Reshaping a minibinder against a GspB C-terminal domain

The target was a type II secretion system protein GspB C-terminal domain-containing protein from Burkholderiales genera incertae sedis, possibly just one domain of it. Its site combined an exposed strand edge, a neighboring hydrophobic patch and surrounding loops.

Target sequence: MDPAPAPTPSSKVPTLAELPDDVRRSLPSLSVSGAMYSDSPANRMLLINNRVFHEGDQPVAGLVLEEIRLKSAVFRYRGTRYAVSY

Starting 91-residue binder: NEEMKKEVRKQYKSLSEEDKEKYKGFMIMLLIMIDFIDEGKDVKGIMIDPNGEPIEKPLSPEGLIEVVKRVMPPTEATEKLIKALEKAVPQ

Predicted structure:
């Protein structure tokens, strides 16, 4: 463990539960029913509300699917980034 | 294999309207997984059943058969789907 590194900006995206209550209440409701992960970005996808989406897509207006990870996905809504685990 | 995907679509159409809504996402994921298996892509899939539980099985015909057996009701339609998937099992 190295306690002396230069400060790095947090690269952690807050989970849905870590968001302030007023922010979390403003988020669109999503149901993730499946995920496919690959080292190749073209093969990554999420099944959201019975529809298939890739990184960069907007499953609902104003909500961007920014990143698909192995067991989570990162979304952006009105400048707020958050992660949904599955 | 287009024959497997045709069978998946066929069995989905044979479901009741209630079951179509319940299994729509599952069937879409099956079609996608079949394509990835046929193309030999190195991908990892997670399916989430209607109860919210993640299902992590190998992306292979054998893995898909196990998922279908666990998720779908034991009907003639499910049995036909399983038989079509069994034809894709290598060896």
């Amino acid at each position: 463990m190295d306690p002396a590194p230069a400060p790095t900006p947090s690269s952690k995206v807050p989970t849905l539960a870590e968001l302030p209550d007023d922010v979390r209440r403003s988020l669109p409701s999503l149901s993730v029913s499946g995920a496919m992960y690959s080292d190749s970005p073209a093969n990554r996808m999420l099944l959201i509300n019975n529809r298939v989406f890739h990184e960069g897509d907007q499953p609902v207006a104003g909500l961007v699917l920014e990143e698909i990870r192995l067991k989570s996905a990162v979304f952006r809504y009105r400048g707020t980034r958050y992660a949904v685990s599955y | 294999n287009e024959e497997m995907k045709k069978e998946v679509r066929k069995q989905y159409k044979s479901l009741s309207e209630e079951d179509k809504e319940k299994y729509k996402g599952f069937m879409i994921m099956l079609l996608i997984m079949i394509d990835f298996i046929d193309e030999g892509k190195d991908v990892k899939g997670i399916m989430i059943d209607p109860n919210g539980e993640p299902i992590e099985k190998p992306l292979s015909p054998e893995g898909l058969i196990e998922v279908v057996k666990r998720v779908m009701p034991p009907t003639e339609a499910t049995e036909k789907l399983i038989k079509a998937l069994e034809k894709a099992v290598p060896q």

The binder's first strand paired with target Ser33, Ala35 and Tyr37, while its second helix covered target Met36, Met45 and Leu47. All structures and binding effects here were computed, not measured. Changes always refer to the binder, and each variant was built on and compared with the working design, the best so far.

1. K44I/T75D/V89A changed one strand residue and two loop residues. Lys44 made backbone hydrogen bonding with target Tyr37 and lay against target Leu70; Thr75 and Val89 had no steady target contact. Predicted binding was about the same, and the variant was dropped. Ile44 kept those contacts, and binder Ile46 added packing on target Ala35.

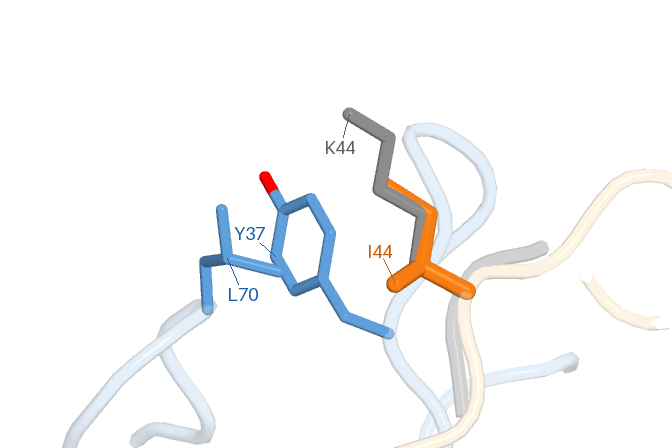
K44I beside target Tyr37 and Leu70, with the old side chain gray, the new one orange and target residues blue. Here and below, any dashes link polar atoms that lie close in one sampled model; a bond that most other predictions lack is treated as absent in the text.

2. K24E/V43F replaced helix residue Lys24, which rested on target Asn50, and loop residue Val43, which touched target Met36 and Ser38. There was no clear shift in predicted binding, so neither was kept. Glu24 hydrogen-bonded to target Asn50, but Phe43 touched only target Met36, so a gain and a loss may have cancelled.

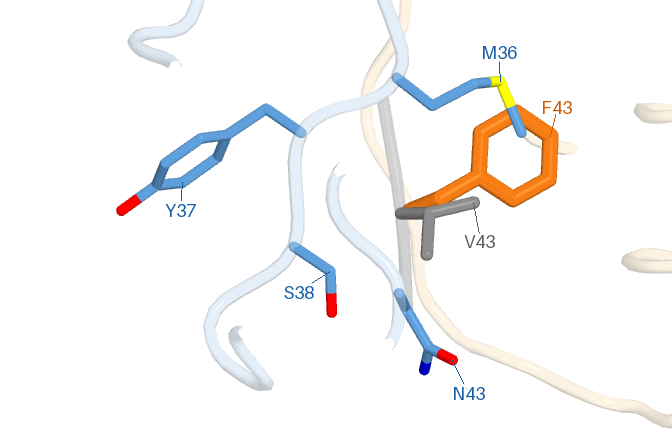
V43F near target Met36, Tyr37, Ser38 and Asn43.

3. E21S/K24R/G25Y altered the helix facing target Asn50, which Glu21 grazed, Lys24 leaned on and Gly25 hydrogen-bonded through its backbone. The set was predicted to destabilize the complex and was discarded. No reliable binding arrangement emerged. Tyrosine may have been too bulky for a close approach that suited glycine, though that change was not isolated.

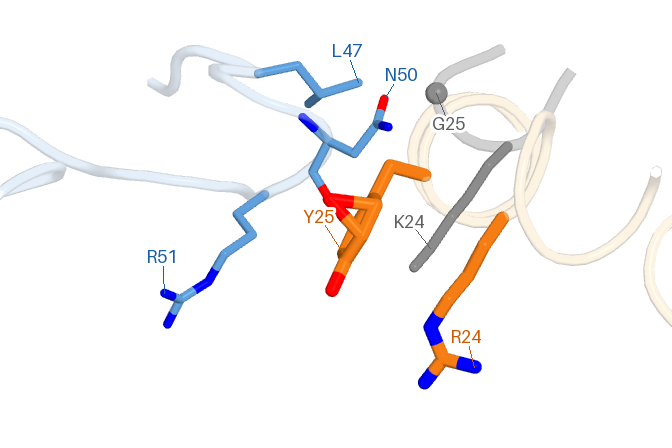
G25Y and K24R with target Leu47, Asn50 and Arg51.

4. I28M/V43W/I46W came next. Helix residue Ile28 contacted target Leu47, Val43 contacted target Met36 and Ser38, and strand residue Ile46 paired with target Ala35 and touched target Tyr86. Predicted binding was weaker, leaving the working design unchanged. Met28 shifted to target Val52, Trp43 lost target Ser38, and Trp46 spread along target Val32 to Ala35. Binder Asp42 lost its hydrogen bond to target Ser38, and binder Glu56 its salt bridge to target Lys71, suggesting that the large rings disturbed the fit.

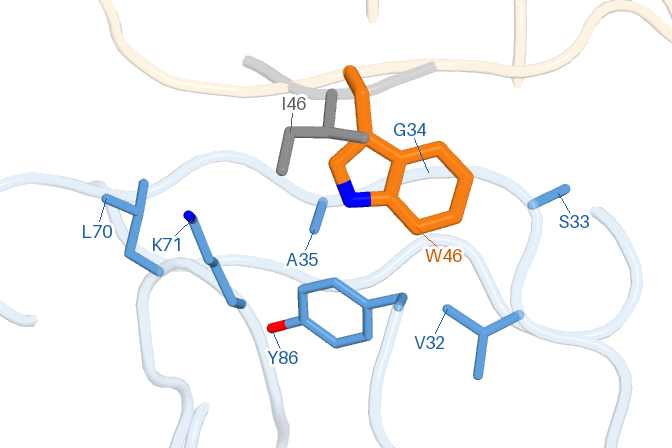
I46W among target Val32 to Ala35, Leu70, Lys71 and Tyr86.

5. M29Q/E56I replaced helix residue Met29, which covered target Gly34, Met36 and Leu47, and Glu56, the second-strand partner of target Lys71. The complex was predicted to be about as stable, and both changes were set aside. Gln29 kept target Leu47 and hydrogen-bonded to the backbone of target Ala35, while Ile56 lay against target Leu70 and Lys71. The new contacts perhaps offset the lost packing and salt bridge.

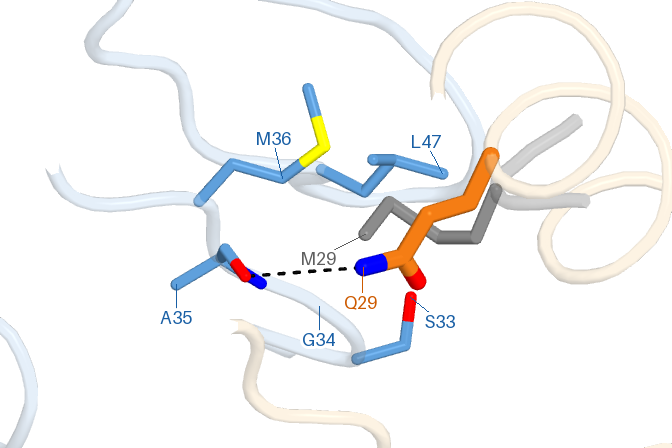
M29Q beside target Ser33 to Met36 and Leu47.

6. K22E/G45V/M47F involved helix residue Lys22, with no steady target contact, and two strand residues: Gly45 brushed target Ala35 and Met36, and Met47 brushed target Ser33 and Gly34. Predicted binding was stronger, and this became the working design. Val45 packed on target Met36, as did binder Ile32, although binder Asp42 lost its hydrogen bond to target Ser38. Glu22 and Phe47 touched the target only lightly. Valine favors strands and adds nonpolar surface, making it a plausible contributor, but the changes were not separated.

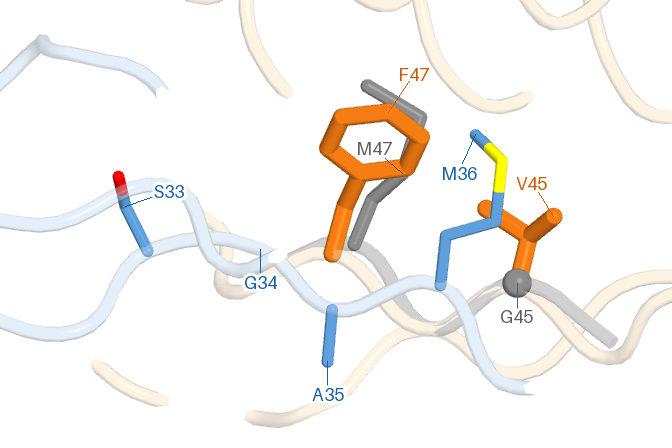
M47F and G45V along target Ser33 to Met36.

7. I48M changed the strand residue that paired with and rested on target Ser33. It left predicted binding essentially unchanged and was not adopted. Met48 kept the pairing and reached target Tyr86, while binder Phe47 settled on target Gly34, apparently adding little.

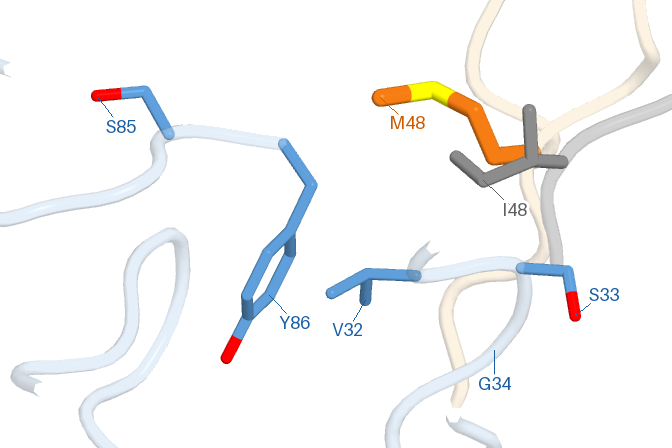
I48M near target Val32, Ser33 and Tyr86.

8. E22R/I32T/I48L replaced Glu22, which grazed target Asn50, helix residue Ile32, which covered target Met36 and Met45, and Ile48 beside target Ser33. Predicted binding held level, so the working design stood. Each new residue kept its predecessor's contacts, and binder Met29 added target Gly34 and Ala35. The tolerated reversal suggested that charge at binder position 22 mattered little.

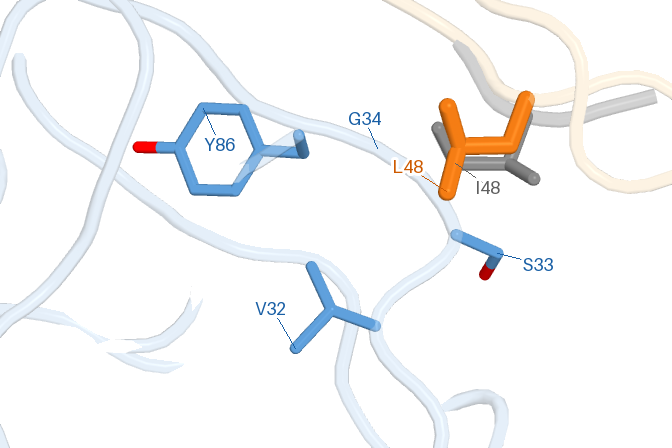
I48L beside target Val32, Ser33, Gly34 and Tyr86.

9. K44I was tried alone, again replacing the lysine that paired with target Tyr37 and touched target Leu70. It was predicted to stabilize the complex and was carried forward. Ile44 kept both contacts. Binder Ile46 gained target Ala35 and Leu70 while losing target Lys71, and binder Lys41 packed on target Asn43. A branched, nonpolar side chain probably suited both the strand and the neighboring leucine. In variant 1, the companion changes or the earlier background may have hidden this benefit.

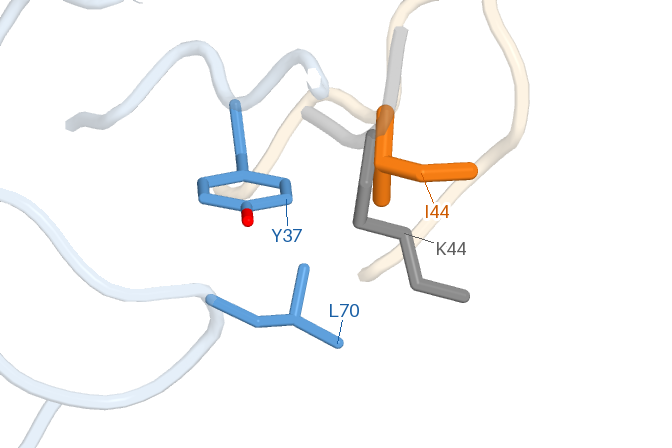
K44I with target Tyr37 and Leu70.

10. E22Y/G25L/M29W enlarged three helix residues. Glu22 skimmed target Asn50, Gly25 sat lightly against target Leu47, Asn50 and Val52, and Met29 covered target Met36, Met45 and Leu47. Predicted binding was far weaker, and the variant was dropped. Tyr22 made no steady contact, Leu25 touched only target Asn50, and Trp29 traded target Met45 for Ala35. Binder Phe47 also lost target Gly34. As with variant 3, this suggested little spare room under the helix.

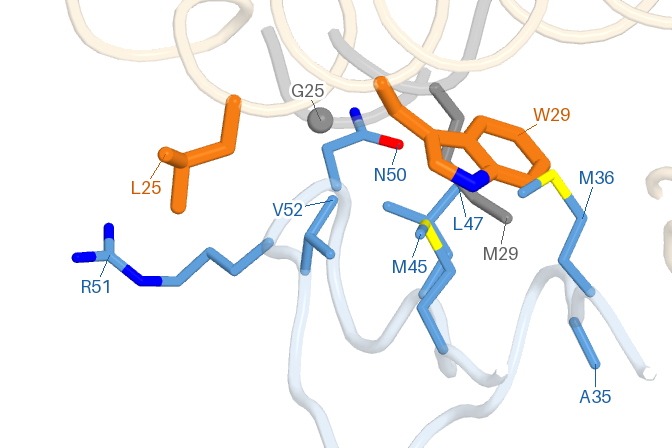
M29W and G25L near target Met36, Met45, Leu47 and Asn50.

11. E22N/D42F/I44Q replaced Glu22 and loop residue Asp42, in light contact with target Asn50 and Ser38 respectively, and Ile44, beside target Tyr37 and Leu70. Together they were predicted to destabilize the complex, and none was kept. The new residues retained those contacts, but despite some added packing elsewhere, binder Lys41 lost target Asn43 and binder Met33 lost target Met36. Polar glutamine may have suited target Leu70 poorly, or Phe42 may have shifted the loop.

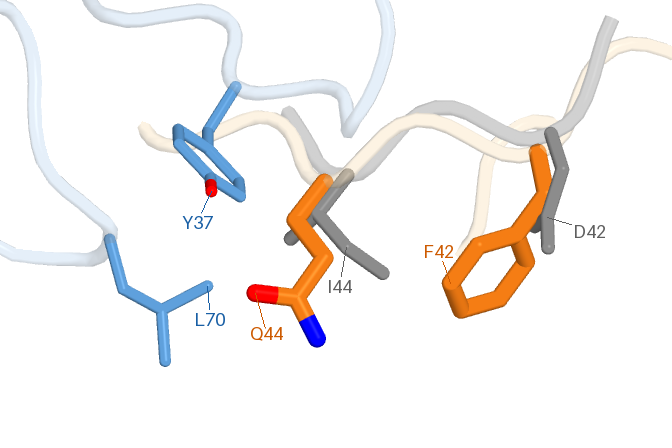
I44Q and D42F, with target Tyr37 and Leu70.

12. I44K/I48L/V68I restored the lysine beside target Tyr37 and Leu70, replaced Ile48 against target Ser33 and Tyr86, and changed Val68, a third-helix residue without steady target contact. Predicted binding weakened, so Ile44 and the others stayed. Direct contacts at these positions were unchanged, but binder Ile46 lost target Ala35 and Leu70, its gains from variant 9. That pointed to the lysine as the likely cause.

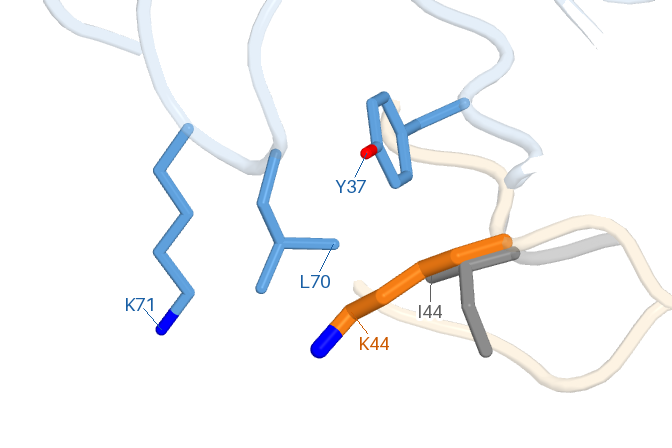
I44K near target Tyr37, Leu70 and Lys71.

13. I48K put a charge where Ile48 paired with target Ser33 and touched target Tyr86. The predicted stability of the complex hardly moved, and isoleucine was retained. Lys48 still lay on target Tyr86 but lost the pairing, suggesting that this end of the strand was forgiving.

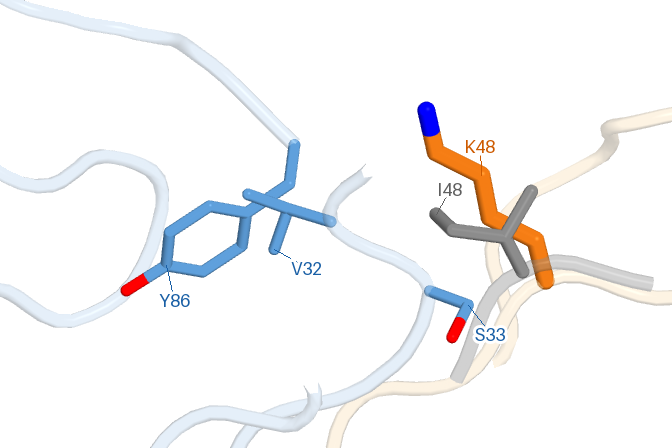
I48K with target Val32, Ser33 and Tyr86.

14. E21G/F36V/V43A shrank three side chains. Glu21 grazed target Asn50, helix residue Phe36 covered target Met36, Asn43 and Met45, and Val43 touched target Met36. Predicted binding was neither clearly stronger nor weaker, and the variant was set aside. Gly21 made a backbone hydrogen bond to target Asn50, Val36 kept only target Asn43, and Ala43 still touched target Met36. Binder Met29, Ile32 and Met33 also lost packing, so the contacts did not readily explain this tolerance.

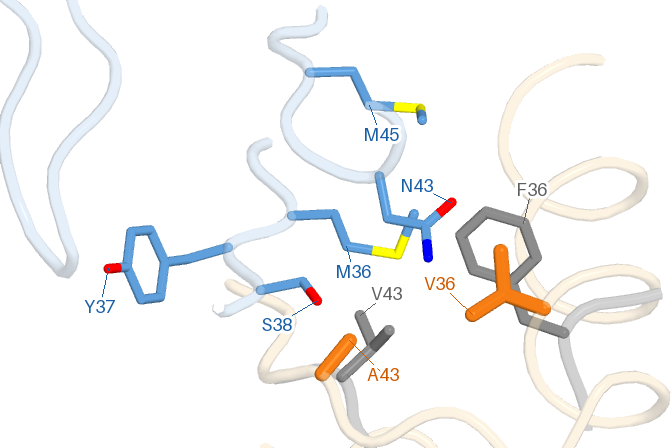
F36V and V43A near target Met36, Ser38, Asn43 and Met45.

15. V43M/L81F changed Val43, still against target Met36, and Leu81, a fourth-helix residue with no steady target contact. The pair was predicted to stabilize the complex and entered the working design. Met43 reached target Met36, Tyr37, Ser38 and Asn43, although binder Ile46 lost target Ala35. Flexible methionine seemed to follow a surface that phenylalanine, tryptophan and alanine had only partly covered. Phe81 stayed off the target, but an indirect contribution could not be excluded.

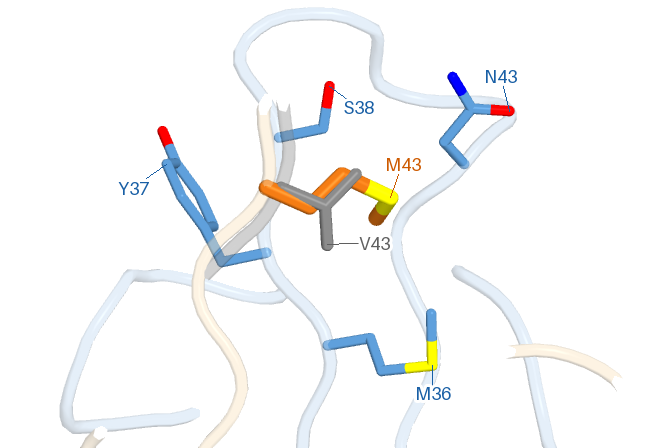
V43M among target Met36, Tyr37, Ser38 and Asn43.

16. I48K was repeated on this background, where Ile48 still paired with target Ser33 and touched target Tyr86. Once more predicted binding stayed level, and the change was not kept. This time Lys48 preserved all those contacts, perhaps because its long hydrocarbon stem could stand in for isoleucine.

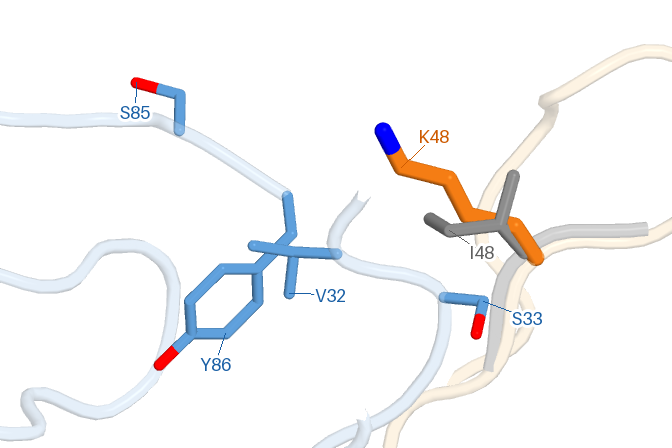
I48K beside target Val32, Ser33, Ser85 and Tyr86.

The best design overall was variant 15, carrying K22E/V43M/K44I/G45V/M47F/L81F. Its predicted binding was far stronger than the starting design's, and its interface was modelled with confidence.

Final sequence: NEEMKKEVRKQYKSLSEEDKEEYKGFMIMLLIMIDFIDEGKDMIVIFIDPNGEPIEKPLSPEGLIEVVKRVMPPTEATEKFIKALEKAVPQ

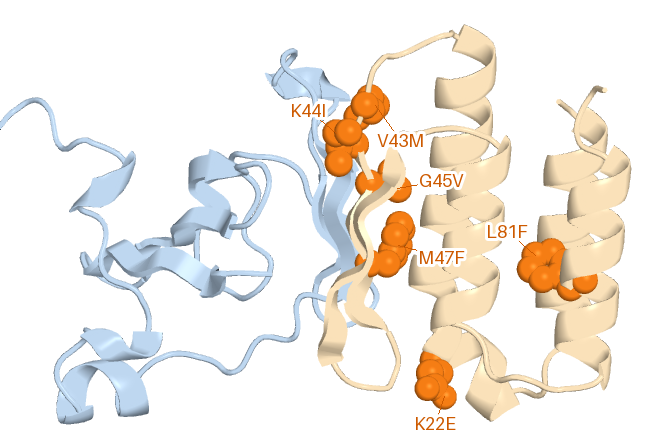
The final complex, with the target pale blue, the binder pale orange and side chains that differ from the start as orange spheres.

For this target, the predictions favored a binder strand whose positions 44, 46 and 48 paired with target Tyr37, Ala35 and Ser33. Isoleucine at binder position 44, against target Leu70, had the most direct support. Valine at 45 and flexible methionine at 43, both on target Met36, belonged to favorable combinations, as did phenylalanine at 47 over target Gly34. Position 48 tolerated methionine, leucine or lysine.

On the helix, binder Met29, Ile32, Met33 and Phe36 gave nonpolar cover to the patch around target Met36, though some smaller or more polar replacements were tolerated. Gly25 allowed a close approach to target Asn50. At the edges, binder Lys41 hydrogen-bonded to target Asn43, and binder Glu56 formed an apparently replaceable salt bridge with target Lys71. The predictions argued against lysine or glutamine at binder position 44, bulky residues at 25 and tryptophan at 29 or 46, though all but the lysine were tested only alongside other changes.